Mutating a helical minibinder against bacterial TsaE

The target was the bacterial tRNA threonylcarbamoyladenosine biosynthesis protein TsaE: MKIIITNSPEETEILGQTIAGLLKKGDVVAFTGELGAGKTFLIKAICTELVVKEVVSSPTFTLIQEYRGRLPVYHFDLYRLKERDLFDLGYQEYFEGDGICLIEWADRAENLLPEDHIRIHMEYLEDISSDNFFKRMITLSGRKEFSSKL

The starting minibinder had this sequence: MSRRERNARIAKRLLEEIRELGAADEVIDALVEGIEMNARGKSPTLIVDFDDEDKAREFKRLARKIARAAQ

The two are predicted to dock like this:
Amino acid sequence: MKIIITNSPEETEILGQTIAGLLKKGDVVAFTGELGAGKTFLIKAICTELVVKEVVSSPTFTLIQEYRGRLPVYHFDLYRLKERDLFDLGYQEYFEGDGICLIEWADRAENLLPEDHIRIHMEYLEDISSDNFFKRMITLSGRKEFSSKL
Amino acid sequence: MSRRERNARIAKRLLEEIRELGAADEVIDALVEGIEMNARGKSPTLIVDFDDEDKAREFKRLARKIARAAQ
Repeated sequence: MKIIITNSPEETEILGQTIAGLLKKGDVVAFTGELGAGKTFLIKAICTELVVKEVVSSPTFTLIQEYRGRLPVYHFDLYRLKERDLFDLGYQEYFEGDGICLIEWADRAENLLPEDHIRIHMEYLEDISSDNFFKRMITLSGRKEFSSKL
Repeated sequence: MSRRERNARIAKRLLEEIRELGAADEVIDALVEGIEMNARGKSPTLIVDFDDEDKAREFKRLARKIARAAQ
């Protein structure tokens, strides 16, 4: 289990670049954490490093948005999930597909995630503008080989 | 002394008190290092890896405490 503390948007963006460099075809990344913890910001940073040219935003109402970068990127937002919605979308084809899956609010569908998924939990600790320390805390777990390389 | 520097001194004092109350040295050392890196203006991203889940939980609990203590 690796724990990262970032104290600025720039630090979180650099973390996203590092994560993107470690991602491979077939990876499923589960993002969890409270609203405002920075999940979409980190996903934008990952997508930028993967050379995604489309505008990246949370697909809260559409459930899935597809982008093209160095490989296909499948961006899920499960905040409004009803379980039958994922089955109707054929979610397994995305998980088994030719790209990577970035899943916001993945705790809404925990039992559907592949066993070897990567988990990124994000916590808001303090306002970026504060003079205090430890603004964001990011916990990486799941597939050990991935977290050990950070 | 800047507000950041004062906050660093307060946070480090708190962490040393918590060490004296029995918190793991490895956890306290990692948190102190993170504060000191930030105060020096160096690359302030703190990265820690704990094999012991109890130490990881203690680290996270104390990180939250420090974030709130200098309000």

The site centred on the target's N-terminal strand. Binder residues L46, V48 and F50 paired with it through backbone hydrogen bonds to I5, I3 and M1. The binder's third helix lay over target I3, I5, L125 and M137, while its first two helices met a target loop carrying F133 and F134. All structures and binding effects described here were computed, not measured. Each design was compared with the parent sequence, the best one up to that point.

L46R was predicted to destabilize the complex severely, and no reliable binding mode emerged. The leucine had both paired with and packed against target I5, so a charged group probably suited this hydrophobic spot poorly.

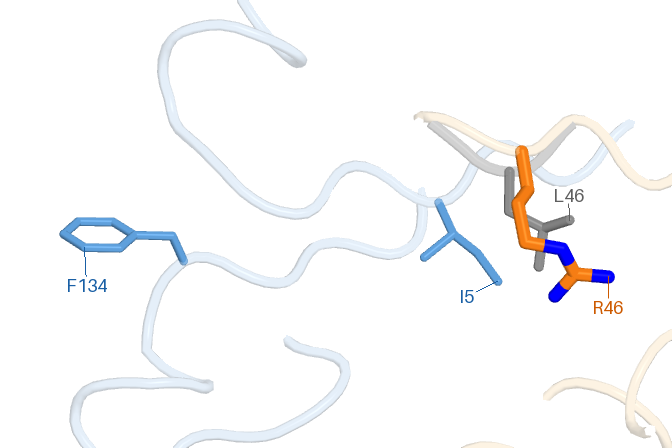
L46R beside target I5 and F134, with the old side chain gray, the new one orange and target residues blue. These views use one predicted model apiece and draw its polar contacts as dashes; the description keeps to bonds found in a majority of the models.

S43P scored level with the parent sequence. The loop serine had no lasting target contact, and proline only grazed target E11. Binder I66 lost its backbone hydrogen bond to target N132 at no apparent net cost.

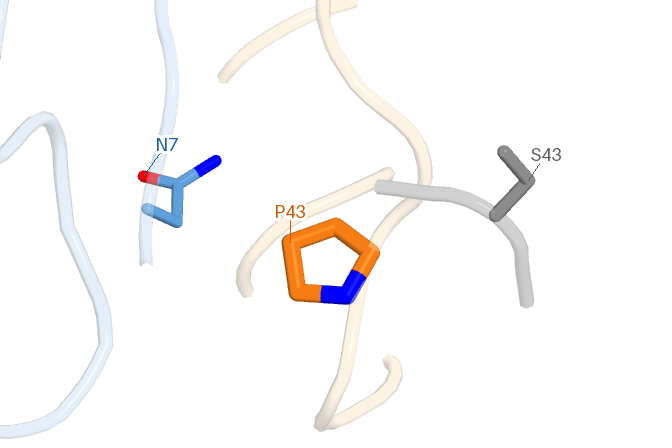
S43P near target N7, with the old binder superimposed on the new pose.

D49I/Q71K was predicted to diminish binding. Isoleucine still lay against target K2 but offered that lysine no negative charge, and K71 did not keep the glutamine's hydrogen bond to target E126. Binder V48 also lost its packing on target I3. Either mutation could have been responsible.

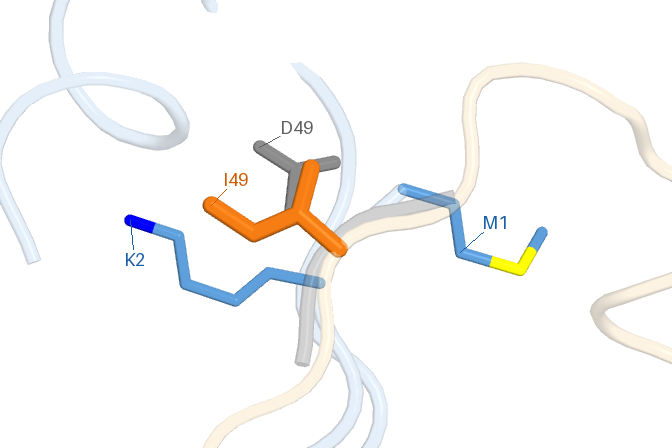
D49I with target M1 and K2.

P44R scored above the parent sequence and was carried forward. Proline and arginine both merely brushed target E11, so the contacts did not explain the gain. Removing proline may have let the loop settle more comfortably ahead of the strand.

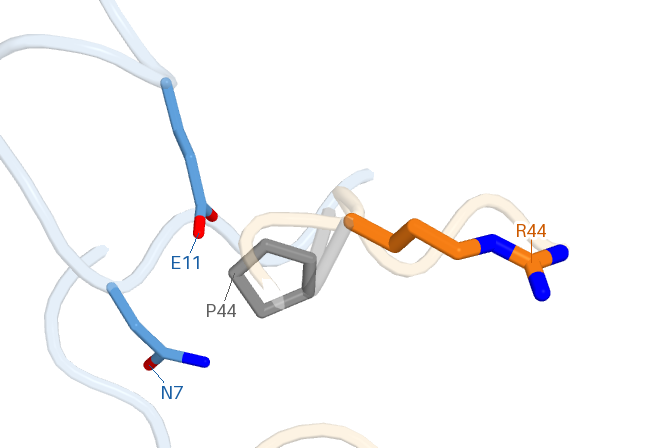
P44R with target N7 and E11.

V48L was predicted to destabilize the complex. Leucine preserved the backbone pairing with target I3 but lost valine's packing against it, while binder F50 gained that contact. Binder R4, A8 and I35 also came away from target F133 and F134, suggesting that the longer side chain altered how the helices sat.

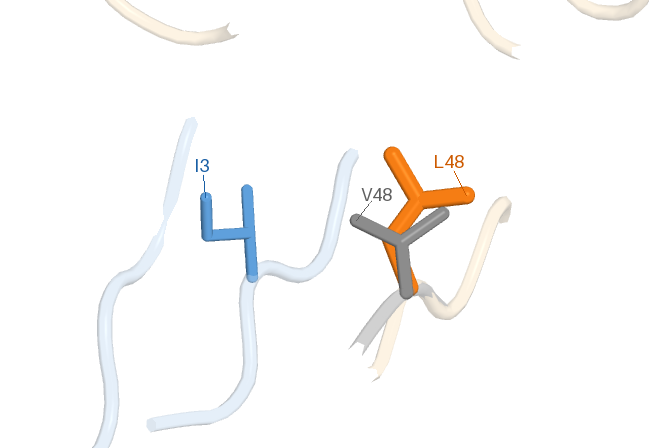
V48L beside target I3.

R44H left predicted binding essentially unchanged, and arginine stayed. The histidine's backbone and binder S43 both formed hydrogen bonds to target E11, which arginine had only skimmed. A full positive charge at position 44 therefore seemed unnecessary.

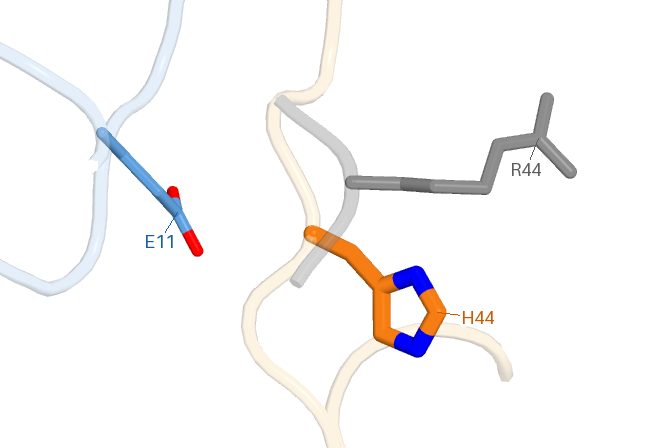
R44H beside target E11.

I66F scored below the parent sequence. Isoleucine in the third helix had packed against target F134, whereas the larger ring hardly reached it, and binder R3 and R4 lost contact with the same target loop. The flat aromatic probably fitted this space less well than a branched aliphatic chain.

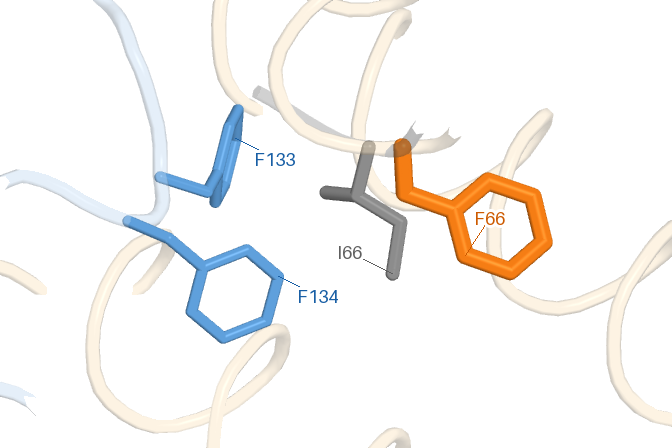
I66F with target F133 and F134.

With N7L/I47L, the score fell far below that of the parent sequence, and the binder could not be placed with confidence. In the first helix, N7 had rested on target F133, while I47 had covered target K2 and I4. Leucine lacks both asparagine's polar amide and isoleucine's strand-favoring β-branch, but the two effects could not be separated.

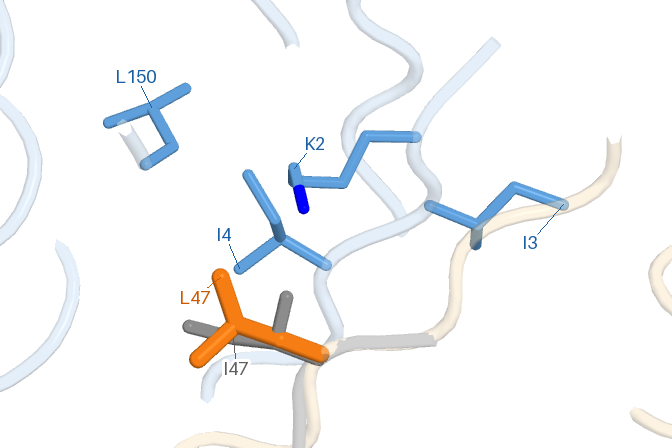
I47L with target K2, I3, I4 and L150.

K60Y was predicted to diminish binding sharply, leaving no trustworthy model of the complex. The lysine had reached from the third helix across target I3 and M137. A slender, flexible chain can cover such residues with its charged tip exposed, and a rigid ring probably could not be accommodated.

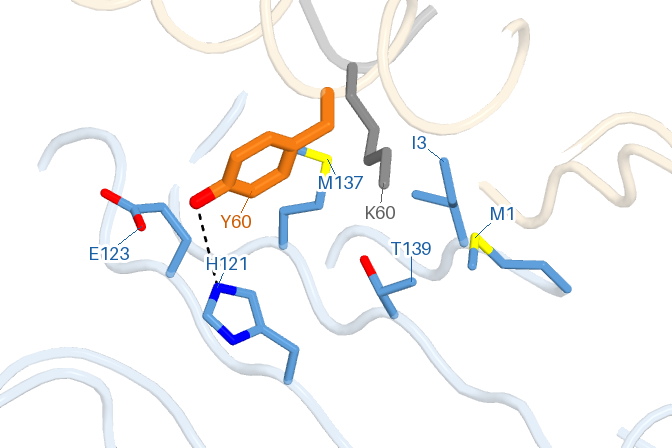
K60Y with target M1, I3, H121, E123, M137 and T139.

F59Q/A63V scored about the same as the parent sequence, which was retained. Glutamine gave up phenylalanine's packing on target I3 and I5, and valine made only glancing contact with I3. The binder shifted, its first helix losing contacts while F50 met target I3, A56 met target M1 and K60 formed a salt bridge with target E123. These gains may have offset the losses.

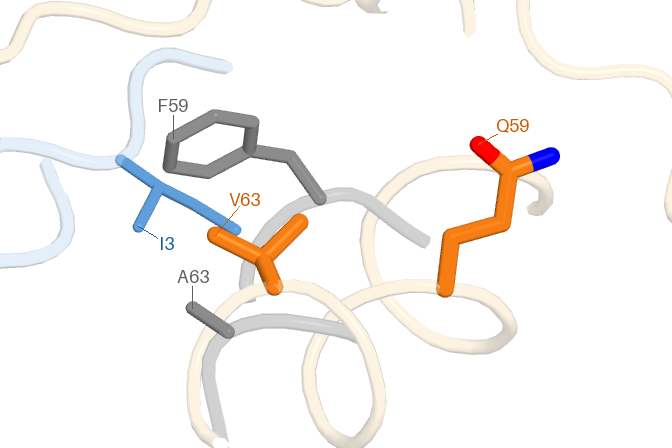
F59Q/A63V near target I3, with the old binder superimposed on the new pose.

T45S was predicted to be neutral. Both small hydroxyl residues lay loosely against target I4, I5, T6 and E11, so threonine's methyl group apparently added little.

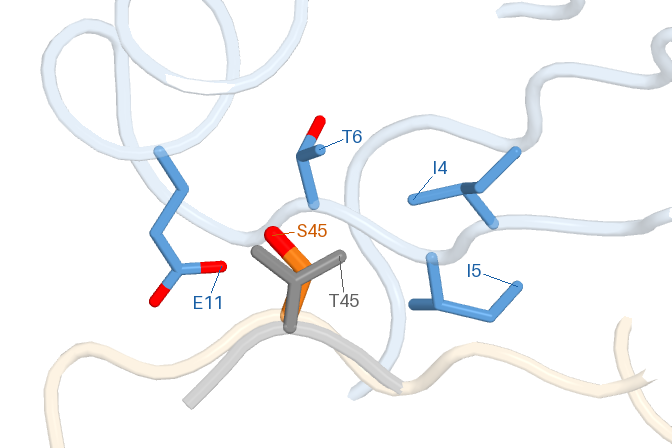
T45S with target I4, I5, T6 and E11.

M37R was predicted to stabilize the complex and joined P44R in the parent sequence. Neither side chain at this second-helix position made a persistent target contact. Binder F50 gained packing on target I3, while R3, R4 and A8 lost theirs on the target loop. Any benefit was presumably indirect, and the contacts did not reveal its source.

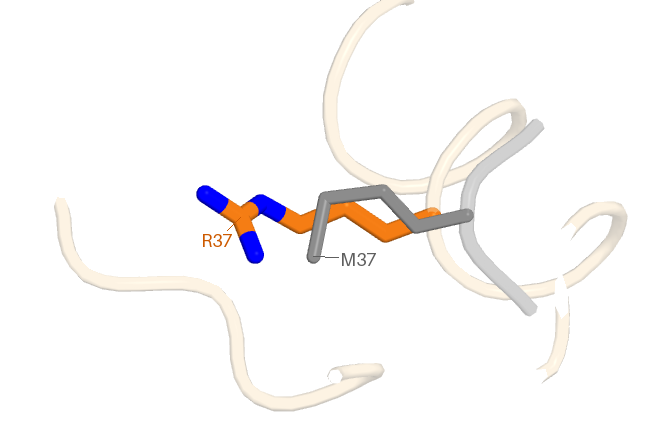
M37R, with no target residue close enough to be drawn.

R44N/A56L made no appreciable difference to predicted binding and was not kept. Asparagine packed on target I14, where arginine had no stable contact, and leucine extended alanine's contact with target M1 to I3 and T139. Binder K60 gained a salt bridge to target E123, while R64 left target M137. Covering more of the target did not in itself raise the score.

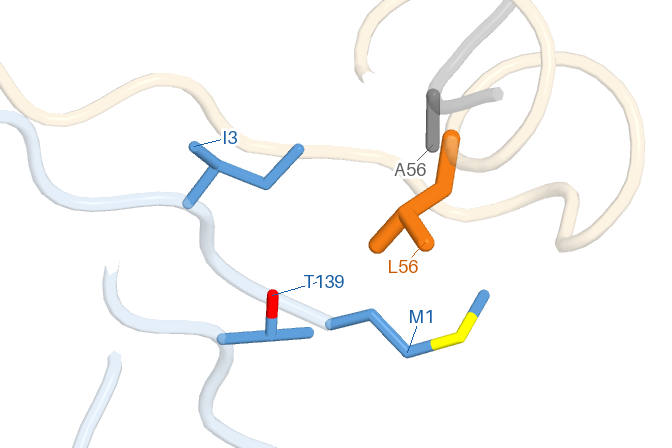
A56L with target M1, I3 and T139.

L14V/L31A was predicted to destabilize the complex greatly, with no dependable pose. Neither leucine, in the first and second helices respectively, consistently touched the target in this parent sequence. Shrinking both may have loosened the binder's own hydrophobic core.

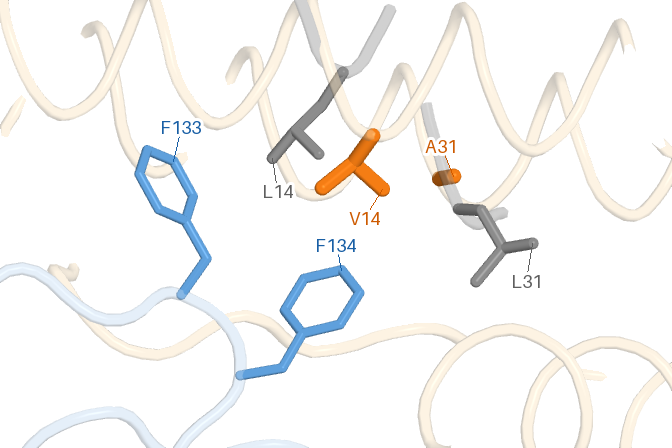
L14V/L31A near target F133 and F134, with the variant superimposed on the earlier pose.

D49N scored far below the parent sequence. Asparagine packed against target K2 just as aspartate had, with nearly the same shape but no charge. Together with the earlier design containing D49I, this suggested that the lysine favored an acidic neighbour across the paired strands.

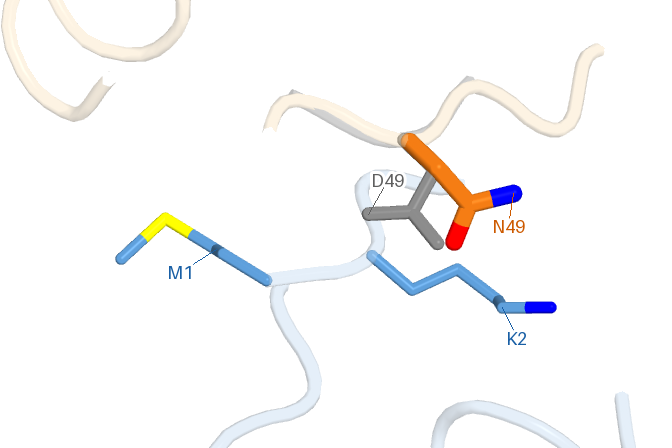
D49N with target M1 and K2.

For R6L, predicted binding held steady. This first-helix position traded arginine's contact with target D131 for leucine packing on target F133, and binder A67 lost contact with target L125. The design was not adopted.

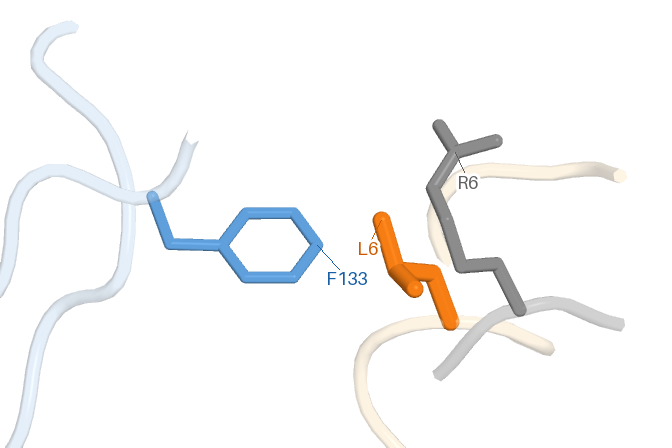
R6L near target F133, with the old binder superimposed on the new pose.

V48L/Q71R was predicted to boost binding and became the parent sequence. Leucine kept the backbone pairing with target I3, and the terminal arginine replaced glutamine's packing on target I128 with a hydrogen bond to the backbone of target E126. Binder L14 gained contact with target F134, and A63 replaced R64 against target M137. V48L alone had scored below an earlier parent sequence, but that one lacked M37R, so the gain could not be assigned to Q71R alone.

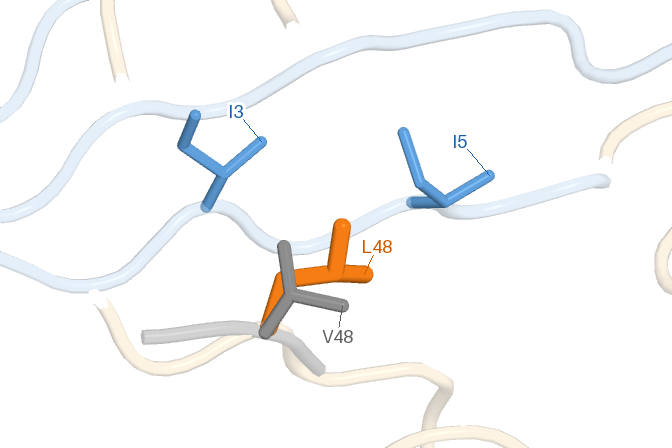
V48L with target I3 and I5.

S43P, made in this new background, scored far below the parent sequence. Proline packed on target N7, where serine had been free of the target, and the pose moved. Binder N7 lost its hydrogen bonds to target N7 and E11, and new helix contacts with target F133 and F134 did not compensate. Since the same mutation had been neutral earlier, its cost seemed to depend on the surrounding sequence and pose.

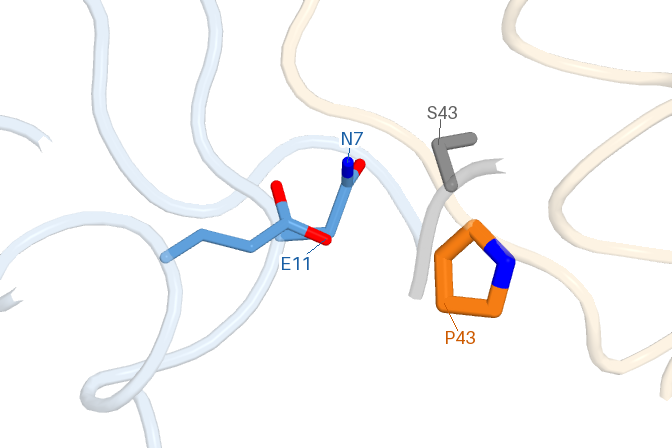
S43P near target N7 and E11, with the old binder superimposed on the new pose.

R44Y was predicted to diminish binding steeply. Arginine's packing on target I14 gave way to a hydrogen bond from the tyrosine backbone to target E11. The binder shifted and its N7 again lost the hydrogen bonds to target N7 and E11, although R3 gained a salt bridge with target D131. Histidine and asparagine had been tolerated here in earlier backgrounds, so tyrosine's larger ring may have been too bulky for this pose.

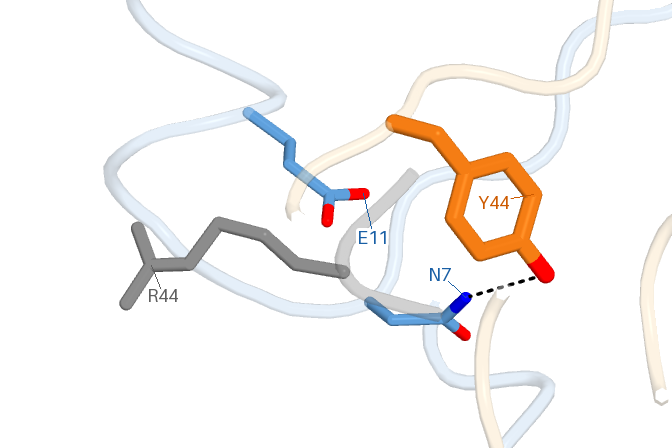
R44Y near target N7 and E11, with the old binder superimposed on the new pose.

The best design overall was M37R/P44R/V48L/Q71R, which scored far above the start and had a confidently predicted interface: MSRRERNARIAKRLLEEIRELGAADEVIDALVEGIERNARGKSRTLILDFDDEDKAREFKRLARKIARAAR

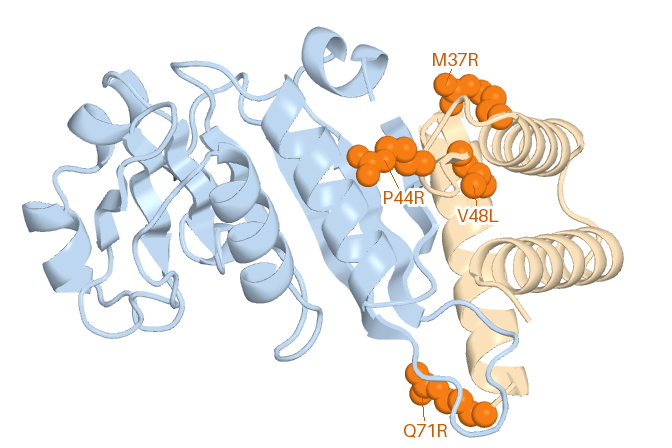
The whole final complex, with the target pale blue, the binder pale orange and side chains that differ from the start as orange spheres.

Against this target, the predictions favored a binder strand paired through positions 46, 48 and 50 with target I5, I3 and M1. The preferred side chains were hydrophobic at 46, acidic at 49 opposite target K2, long and flexible at 60 over target I3 and M137, and aliphatic at 66 by the target's phenylalanine loop. In the final model, binder I47 covered target K2 and I4, binder N7 hydrogen-bonded to target N7 and E11, and binder I10, R13 and L14 met the phenylalanine loop. Binder R64 and R71 supplied polar contacts to target E123 and E126. Arginine was favored over the original residues at 37 and 44, though no charge pairing explained it.

The predictions argued against arginine at 46, loss of the charge at 49, large aromatic rings at 44, 60 or 66, the N7L/I47L pair, and shrinking L14 and L31 together. Leucine at 48 and proline at 43 depended on context, so both would need reassessing in any new background.